Exploring a minibinder's interface with a DUF7000 protein

The target is a DUF7000 domain-containing protein from Erysipelothrix, possibly just one domain of it. Its binding site is a stretch of strands rich in aromatic side chains, bordered by loops and the start of a helix.

Target sequence: MKTSINHRISQYQESINQHDMPSTHKYLIDTMNEIQRNFKLDSFTAKSVLNGYLDYTYFYFDDDFLRSQGLKLGLILNHQAMTFELWLMGRTKPIQKKYWNVFKDTPLNTFDEMPQWYIVAKDLVTHPNFEDLNALTQTLLKAIPIAYEQIHAYL

Starting binder sequence: GFTAEEREKYVRELLREYMVFYRIGINSEFYLRELFFRYLKQVTGADDDDIDALLDYFFQLVEDLQ

Predicted complex (target, then binder):
Amino acid sequence: MKTSINHRISQYQESINQHDMPSTHKYLIDTMNEIQRNFKLDSFTAKSVLNGYLDYTYFYFDDDFLRSQGLKLGLILNHQAMTFELWLMGRTKPIQKKYWNVFKDTPLNTFDEMPQWYIVAKDLVTHPNFEDLNALTQTLLKAIPIAYEQIHAYL
Amino acid sequence: GFTAEEREKYVRELLREYMVFYRIGINSEFYLRELFFRYLKQVTGADDDDIDALLDYFFQLVEDLQ
């Protein structure tokens, strides 16, 4: 369905004024900062949260092995899907392409062409409960090593 | 590709723009990389691989400062 720009701007204004979009967006960013502050997984080192722009709020993390291979992981809050995801990423485009060729024919990949930002991605939590942030954080901290083990089997 | 002088010039320009975006809360590589790629393509005409290499270097530098 084709909608005018004036109609779309009206919907944007409604989201701001009537649906608490700004405070909800801030809550999502604050949630991710809280998760990052409690991120304590053995040999992993995490970076600061990157807020995104209505798309992804995320932070990078890696261990010595990943760094030696030019790789890093991301814990991603995908705003469109409202999912927490684990992304494997190359630090350069050539490294991304190298590892895309490793993963593209594995069961971990569902795409015909290399994704723009990652090599592979796995869902960690698809229906997050933001009412209990401590429980959400513990669920994520348990899911990350399991997902990473599945990815690491191909590295 | 880019000479050392050109790399230094464009990294300084990108860092200045990055800090403007950062102050208003826009710090995502996924958003800014596309903007910076388009800018560099327009002003330099360099091929995509050379621009991507410069941006890989730039965003790694920013990440290391975190």

The target's strands display Y56, Y58, Y60, W87 and M89, and its loops add Y53 and W117. Its K47, K72, R91 and K93 supply positive charge. The 66-residue binder meets this surface with its second and third helices, the loop before the second helix, and its C-terminal end. All structures here, and every rise or fall in binding, are computed predictions that no measurement has confirmed.

Each design changes the best one so far, called the incumbent. Mutations always refer to the binder.

What happens when D56N removes a charge from the third helix? The binder's D56 rests against target T92 and hydrogen bonds to the backbone of target K93. The design ranks lower than the start. Asparagine keeps the T92 contact but loses the hydrogen bond, and binder D52 and I26 lose their target contacts too. K93 begins a target helix, where exposed backbone NH groups probably prefer a carboxylate to a neutral amide.

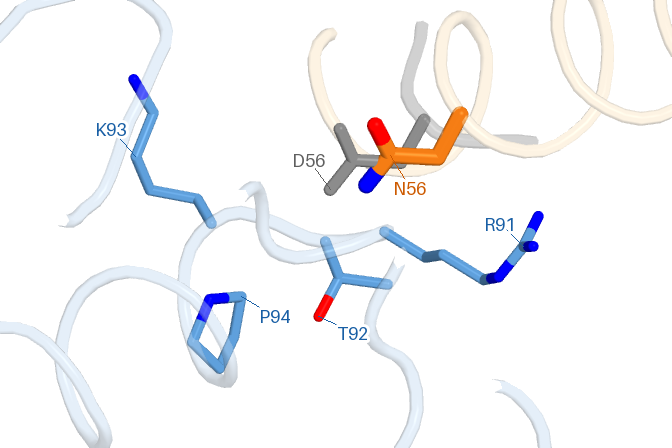
D56N is shown with the old side chain in gray, the new one in orange, and target R91, T92, K93 and P94 in blue. Each close-up shows one of several predicted models, with close polar atoms joined by dashes; the text goes by what most predictions agree on, which may be fewer bonds.

How does the shorter amide of Q60N fare? One turn along the same helix, Q60 hydrogen bonds to target R91. This design outperforms the start in silico and becomes the incumbent. N60 bonds to the backbone of R91. A shorter side chain has less freedom to lose, and a backbone partner is relatively fixed, which may make this bond cheaper to form.

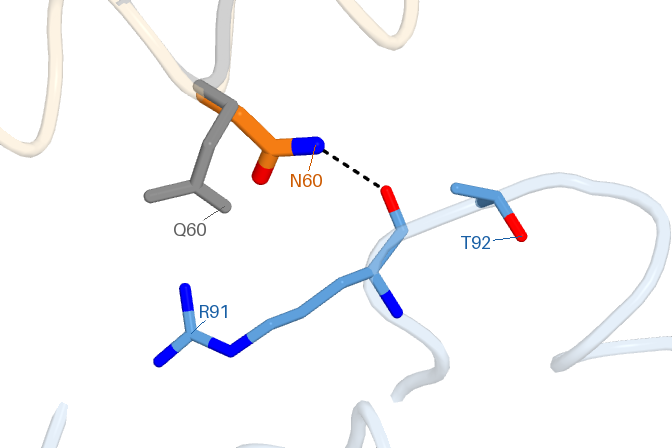
Q60N is shown beside target R91 and T92.

What does S28Q do in the loop before the second helix? Serine lies against target G52 and hydrogen bonds to target Y58. The ranking is about the same, so serine stays. Glutamine keeps the G52 contact and drops the Y58 bond, while binder N27 gains hydrogen bonds to target V49 and N51. The gains and the loss may cancel.

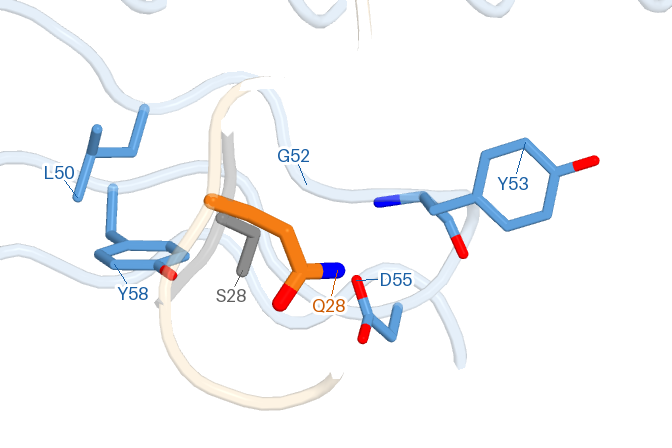
S28Q appears with target L50, G52, Y53, D55 and Y58.

Does it matter if D64V swaps an acid for a hydrophobic group? Near the end of the third helix, D64 only grazes target K47. The design ranks roughly level with the incumbent and is not kept. Valine is just as peripheral, which probably explains the indifference.

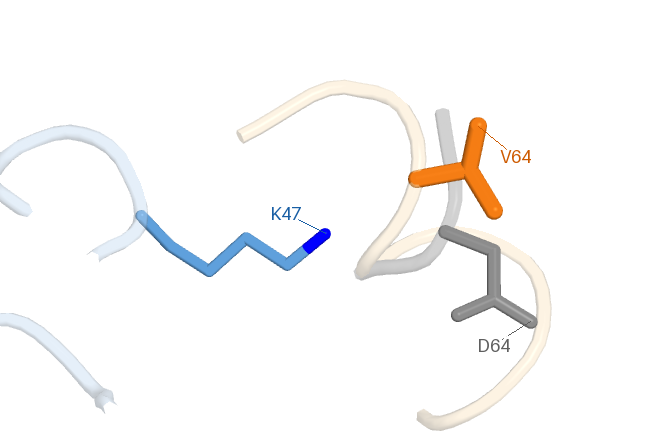
D64V is shown near target K47.

What comes of adding a hydroxyl with F21Y? F21 sits in the first helix and has no consistent contact with the target. The design ranks higher, and the incumbent now carries F21Y/Q60N. Tyrosine does not engage the target either, although binder E63 gains a backbone hydrogen bond to target K47. A subtle shift in the binder's helices is possible, but the contacts offer no direct explanation.

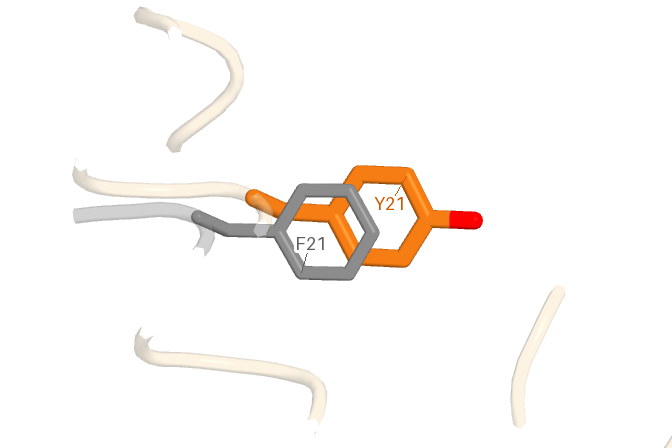
F21Y is shown with no target residue close enough to be drawn.

How does R33L affect the second helix? R33 lies against target W117. The design ranks far lower than the incumbent. Leucine still meets W117, and binder D52 gains a salt bridge to target K97. However, binder N60 loses its bond to target R91, and binder E63 loses contact with target K47 and Y60. Arginine may help seat the binder in a way that hydrophobic contact alone cannot.

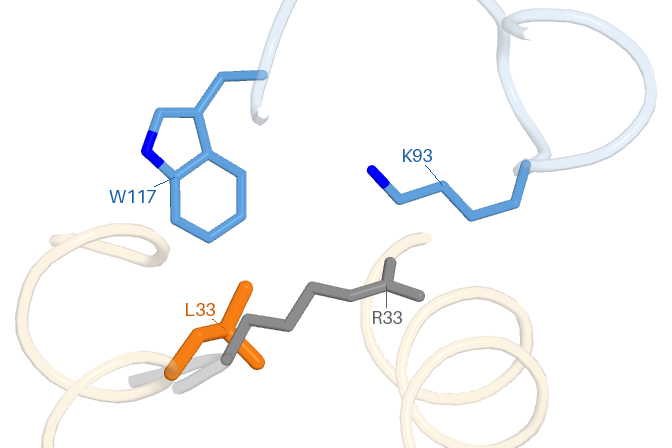
R33L appears alongside target K93 and W117.

What if D56E keeps the charge but extends its reach? Aspartate touches target T92 and bonds to the backbone of target K93. The longer acid underperforms in silico. It preserves both interactions and adds packing against K93, so lost contacts are not the explanation. Glutamate perhaps pays in strain or flexibility to reach a spot that aspartate reaches easily.

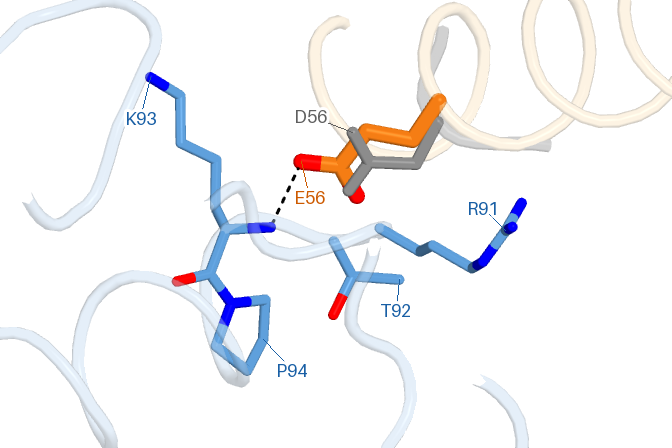
D56E is shown with target R91, T92, K93 and P94.

How is an aromatic ring received when I26F puts one in the loop? Isoleucine leans on target Y53. This design ranks lower. Phenylalanine meets the same tyrosine without finding a new partner, and binder E63 loses its backbone bond to target K47. The compact, branched isoleucine may suit the loop's shape better.

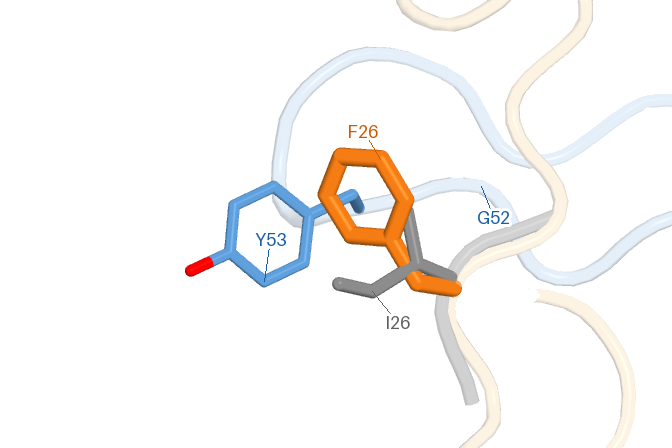
I26F is shown next to target G52 and Y53.

What follows from enlarging the ring with F30W? From the second helix, F30 nestles among target Y56, Y58, W87, M89 and W117. The mutation underperforms in silico by a wide margin. Tryptophan gains a hydrogen bond to target Y60 but loses M89, and the binder's loop gives up hydrogen bonds to target G52 and D55. The pocket seems sized for phenylalanine, with a bigger ring displacing its neighbors.

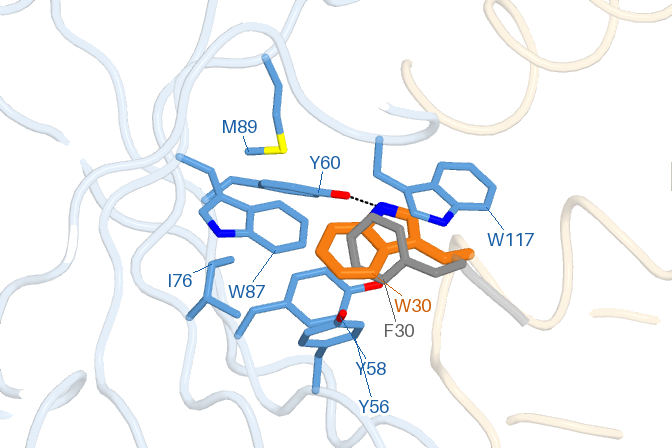
F30W appears among target Y56, Y58, Y60, I76, W87, M89 and W117.

What does N27F change by trading a polar loop residue for a hydrophobic one? N27 touches target N51 and hydrogen bonds to the target backbone at N51 and G52. The result ranks far lower. Phenylalanine cannot make those side-chain bonds and settles against target Y53, which binder Y31 no longer contacts. The ring probably both unfastens the loop and competes with an existing interaction.

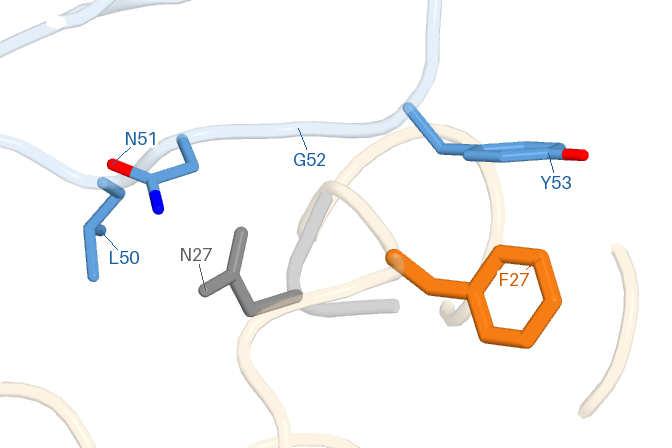
N27F is shown with target L50, N51, G52 and Y53.

Where does I26W, with the largest aromatic side chain, land? The isoleucine it replaces rests on target Y53. It ranks lower than the incumbent. Tryptophan retains that contact and nothing else visibly changes, leaving the cause unclear. Together with I26F, it suggests that extra aromatic bulk suits this loop less well than a branched aliphatic group.

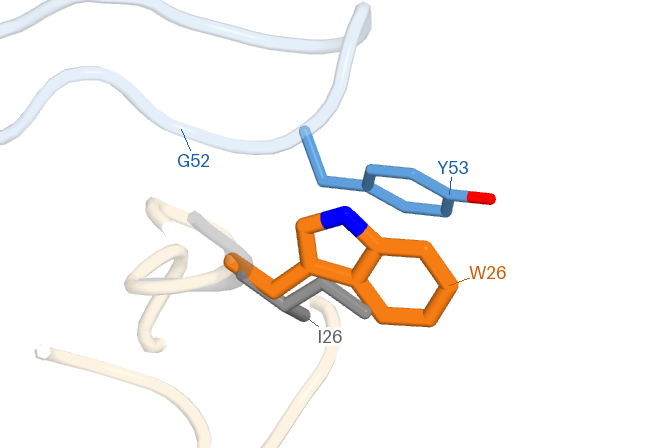
I26W appears beside target G52 and Y53.

What happens when E63D shortens an acid in the third helix? E63 forms salt bridges with target K72 and R91, lies against target Y60, and makes a backbone hydrogen bond to target K47. In silico, the design underperforms. Aspartate retains only the R91 bridge, and binder Q66 loses its bond to target S48. It seems too short to span this patch and brings nothing in exchange.

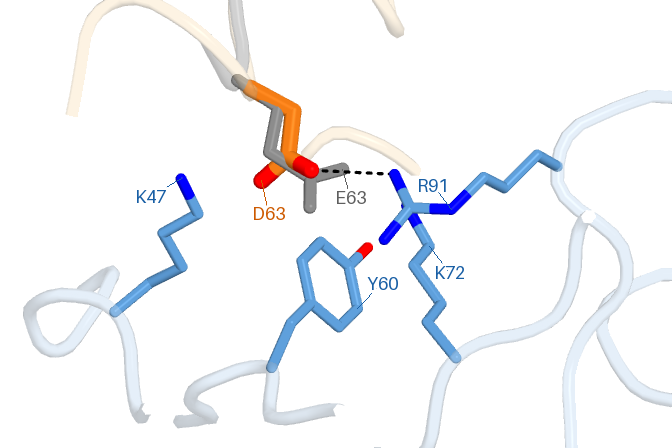
E63D is shown with target K47, Y60, K72 and R91.

Does the binder's C-terminus respond to Q66V? Q66 contacts target K47 and hydrogen bonds to the backbone of target S48. The valine version ranks lower. It merely brushes target S48 and L50, and binder E63 loses its bond to K47, although binder D64 gains a salt bridge there. Glutamine's length and polar tip likely help tether the end of the chain.

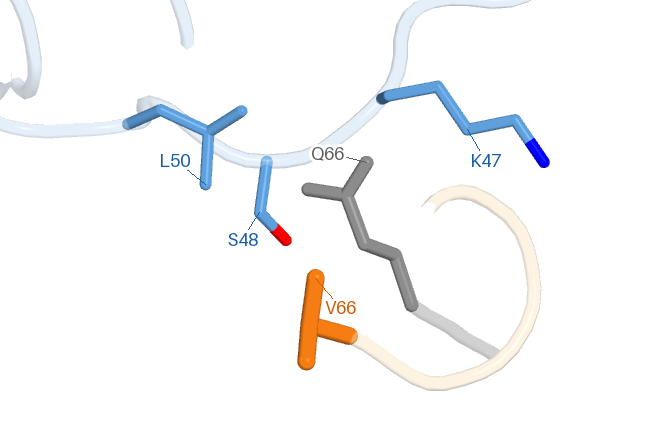
Q66V appears near target K47, S48 and L50.

What is the effect of removing a hydroxyl with S28A? In the current incumbent, S28 touches target G52 and hydrogen bonds to target D55. Alanine underperforms in silico. It stays against G52 but cannot bond to D55, and binder N27 loses its bond to the G52 backbone. Since glutamine was tolerated in an earlier incumbent, the loop may need a polar residue here more than serine specifically.

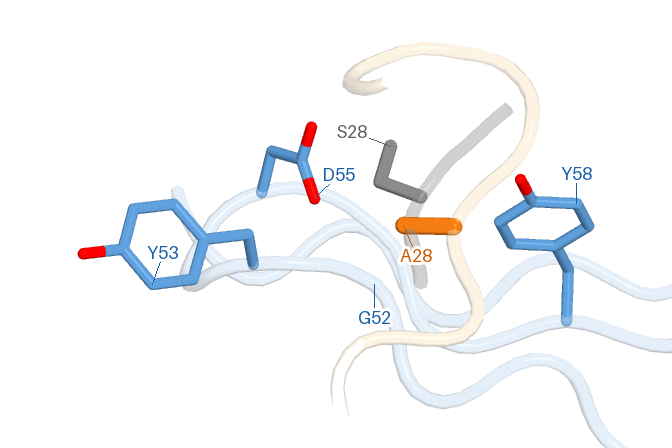
S28A is shown with target G52, Y53, D55 and Y58.

How does the third helix take the proline of D56P? Aspartate again starts against target T92, bonded to the backbone of target K93. The design ranks lower. Proline makes only glancing contact with target R91 and T92, lacks the carboxylate, and may distort the helix. With asparagine and glutamate also falling short, both charge and length appear to matter here.

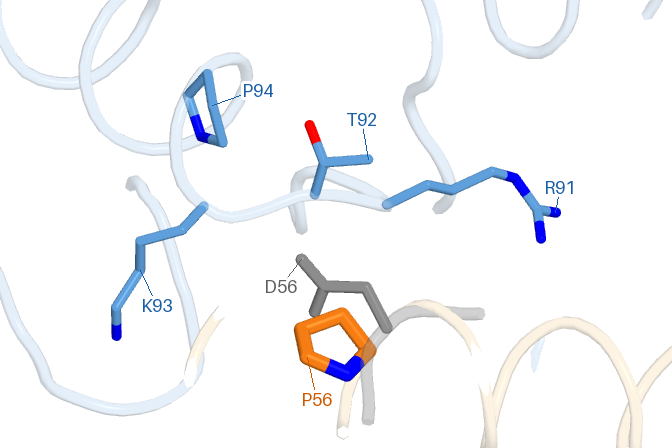
D56P appears with target R91, T92, K93 and P94.

What does trimming a ring with Y31A reveal? Y31, in the second helix, sits against target Y53. The trimmed design ranks lower. Alanine scarcely reaches target Y53 and D55, and binder N27, S28 and E29 lose hydrogen bonds to target G52, D55 and Y60, respectively. The tyrosine probably braces the neighboring loop as well as covering Y53.

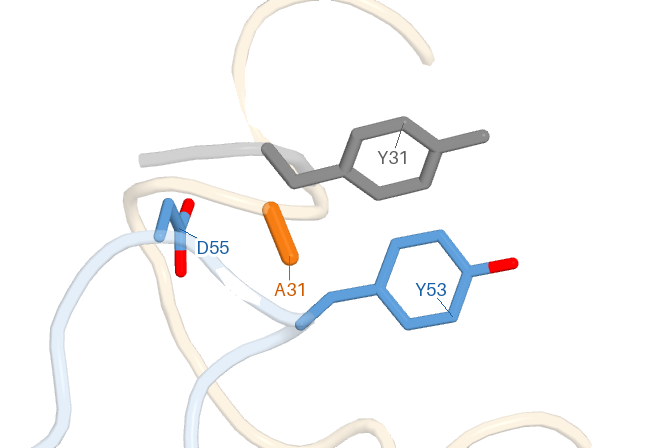
Y31A is shown beside target Y53 and D55.

What about reversing a charge with E29R? At the start of the second helix, E29 hydrogen bonds to target Y60 and, through its backbone, to target Y58. The reversal underperforms in silico. Arginine keeps the backbone bond but only rests against Y60, and binder F30 loses contact with target M89. A positive charge near target K72 may also be unwelcome, despite a new salt bridge between binder D64 and target R91.

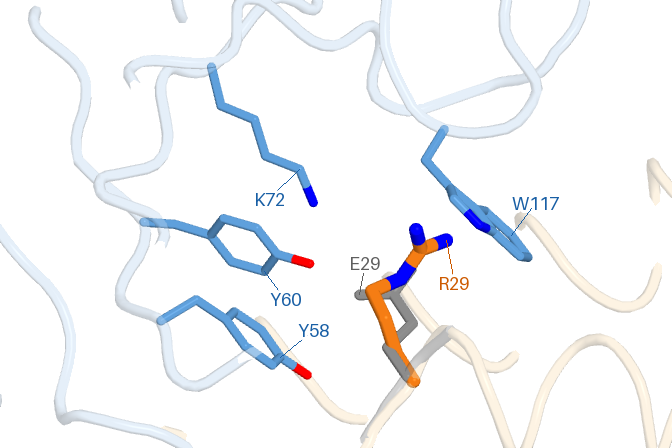
E29R appears with target Y58, Y60, K72 and W117.

How does E63L fare, replacing an acid with a hydrophobic side chain? Glutamate pairs with target K72 and R91 and also contacts target Y60 and K47. The two designs rank about equally, so the incumbent stays. Leucine gives up those partners for target L50, while binder E29 takes over a salt bridge to K72 and the loop's hydrogen bonds rearrange. This compensation, which aspartate did not offer, may be why the original salt bridges prove replaceable.

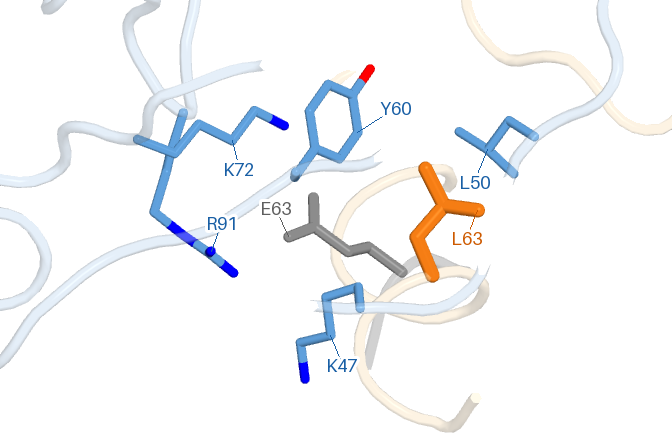
E63L is shown among target K47, L50, Y60, K72 and R91.

What happens when G25N gives a loop glycine a side chain? G25 only skims target G52. The design ranks lower. Asparagine finds no lasting partner on the target, and binder E63 loses its backbone bond to target K47. The local contacts explain little, but glycine may permit a turn that asparagine makes less comfortably.

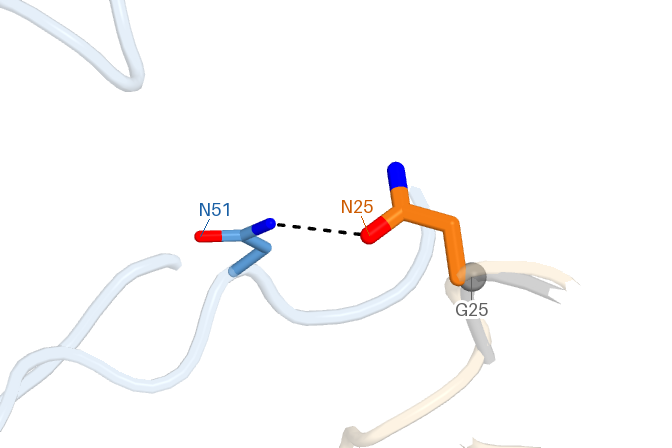
G25N appears near target N51.

The best design overall is F21Y/Q60N. It ranks far higher than the start, and its interface is predicted with confidence.

Final binder sequence: GFTAEEREKYVRELLREYMVYYRIGINSEFYLRELFFRYLKQVTGADDDDIDALLDYFFNLVEDLQ

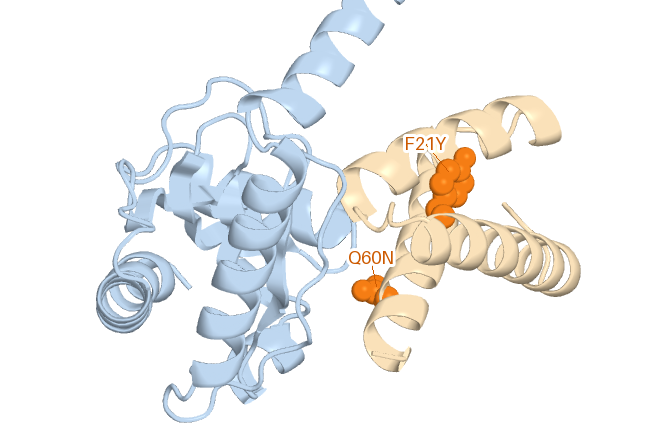
The whole final complex is shown with the target in pale blue, the binder in pale orange, and the side chains of binder Y21 and N60 as orange spheres.

So what does this target want from a binder? At the center, the predictions favor phenylalanine at binder position 30, fitted into the target's aromatic pocket. Around it, they favor the binder's acidic E29 bonding to target Y60, its aromatic Y31 against target Y53, and its long, charged R33 against target W117. The preceding binder loop does best with glycine at 25, a compact branched residue at 26, asparagine at 27 to bond with the target backbone, and a polar residue at 28.

Along the binder's third helix, the predictions favor short side chains that bond to the target backbone, namely aspartate at 56 and asparagine at 60. Position 63 accepts either glutamate or leucine, 64 tolerates valine, and glutamine is preferred at the terminal position 66. Away from the interface, tyrosine is favored at 21 for reasons that remain unclear.

The changes to avoid most, for predicted binding, are tryptophan at 30, phenylalanine at 27 and leucine at 33. Aromatics at 26, a positive charge at 29 and a shortened acid at 63 are also disfavored. Although the site is rich in aromatic rings, the predictions reward close fit and well-placed hydrogen bonds over added aromatic bulk at the interface.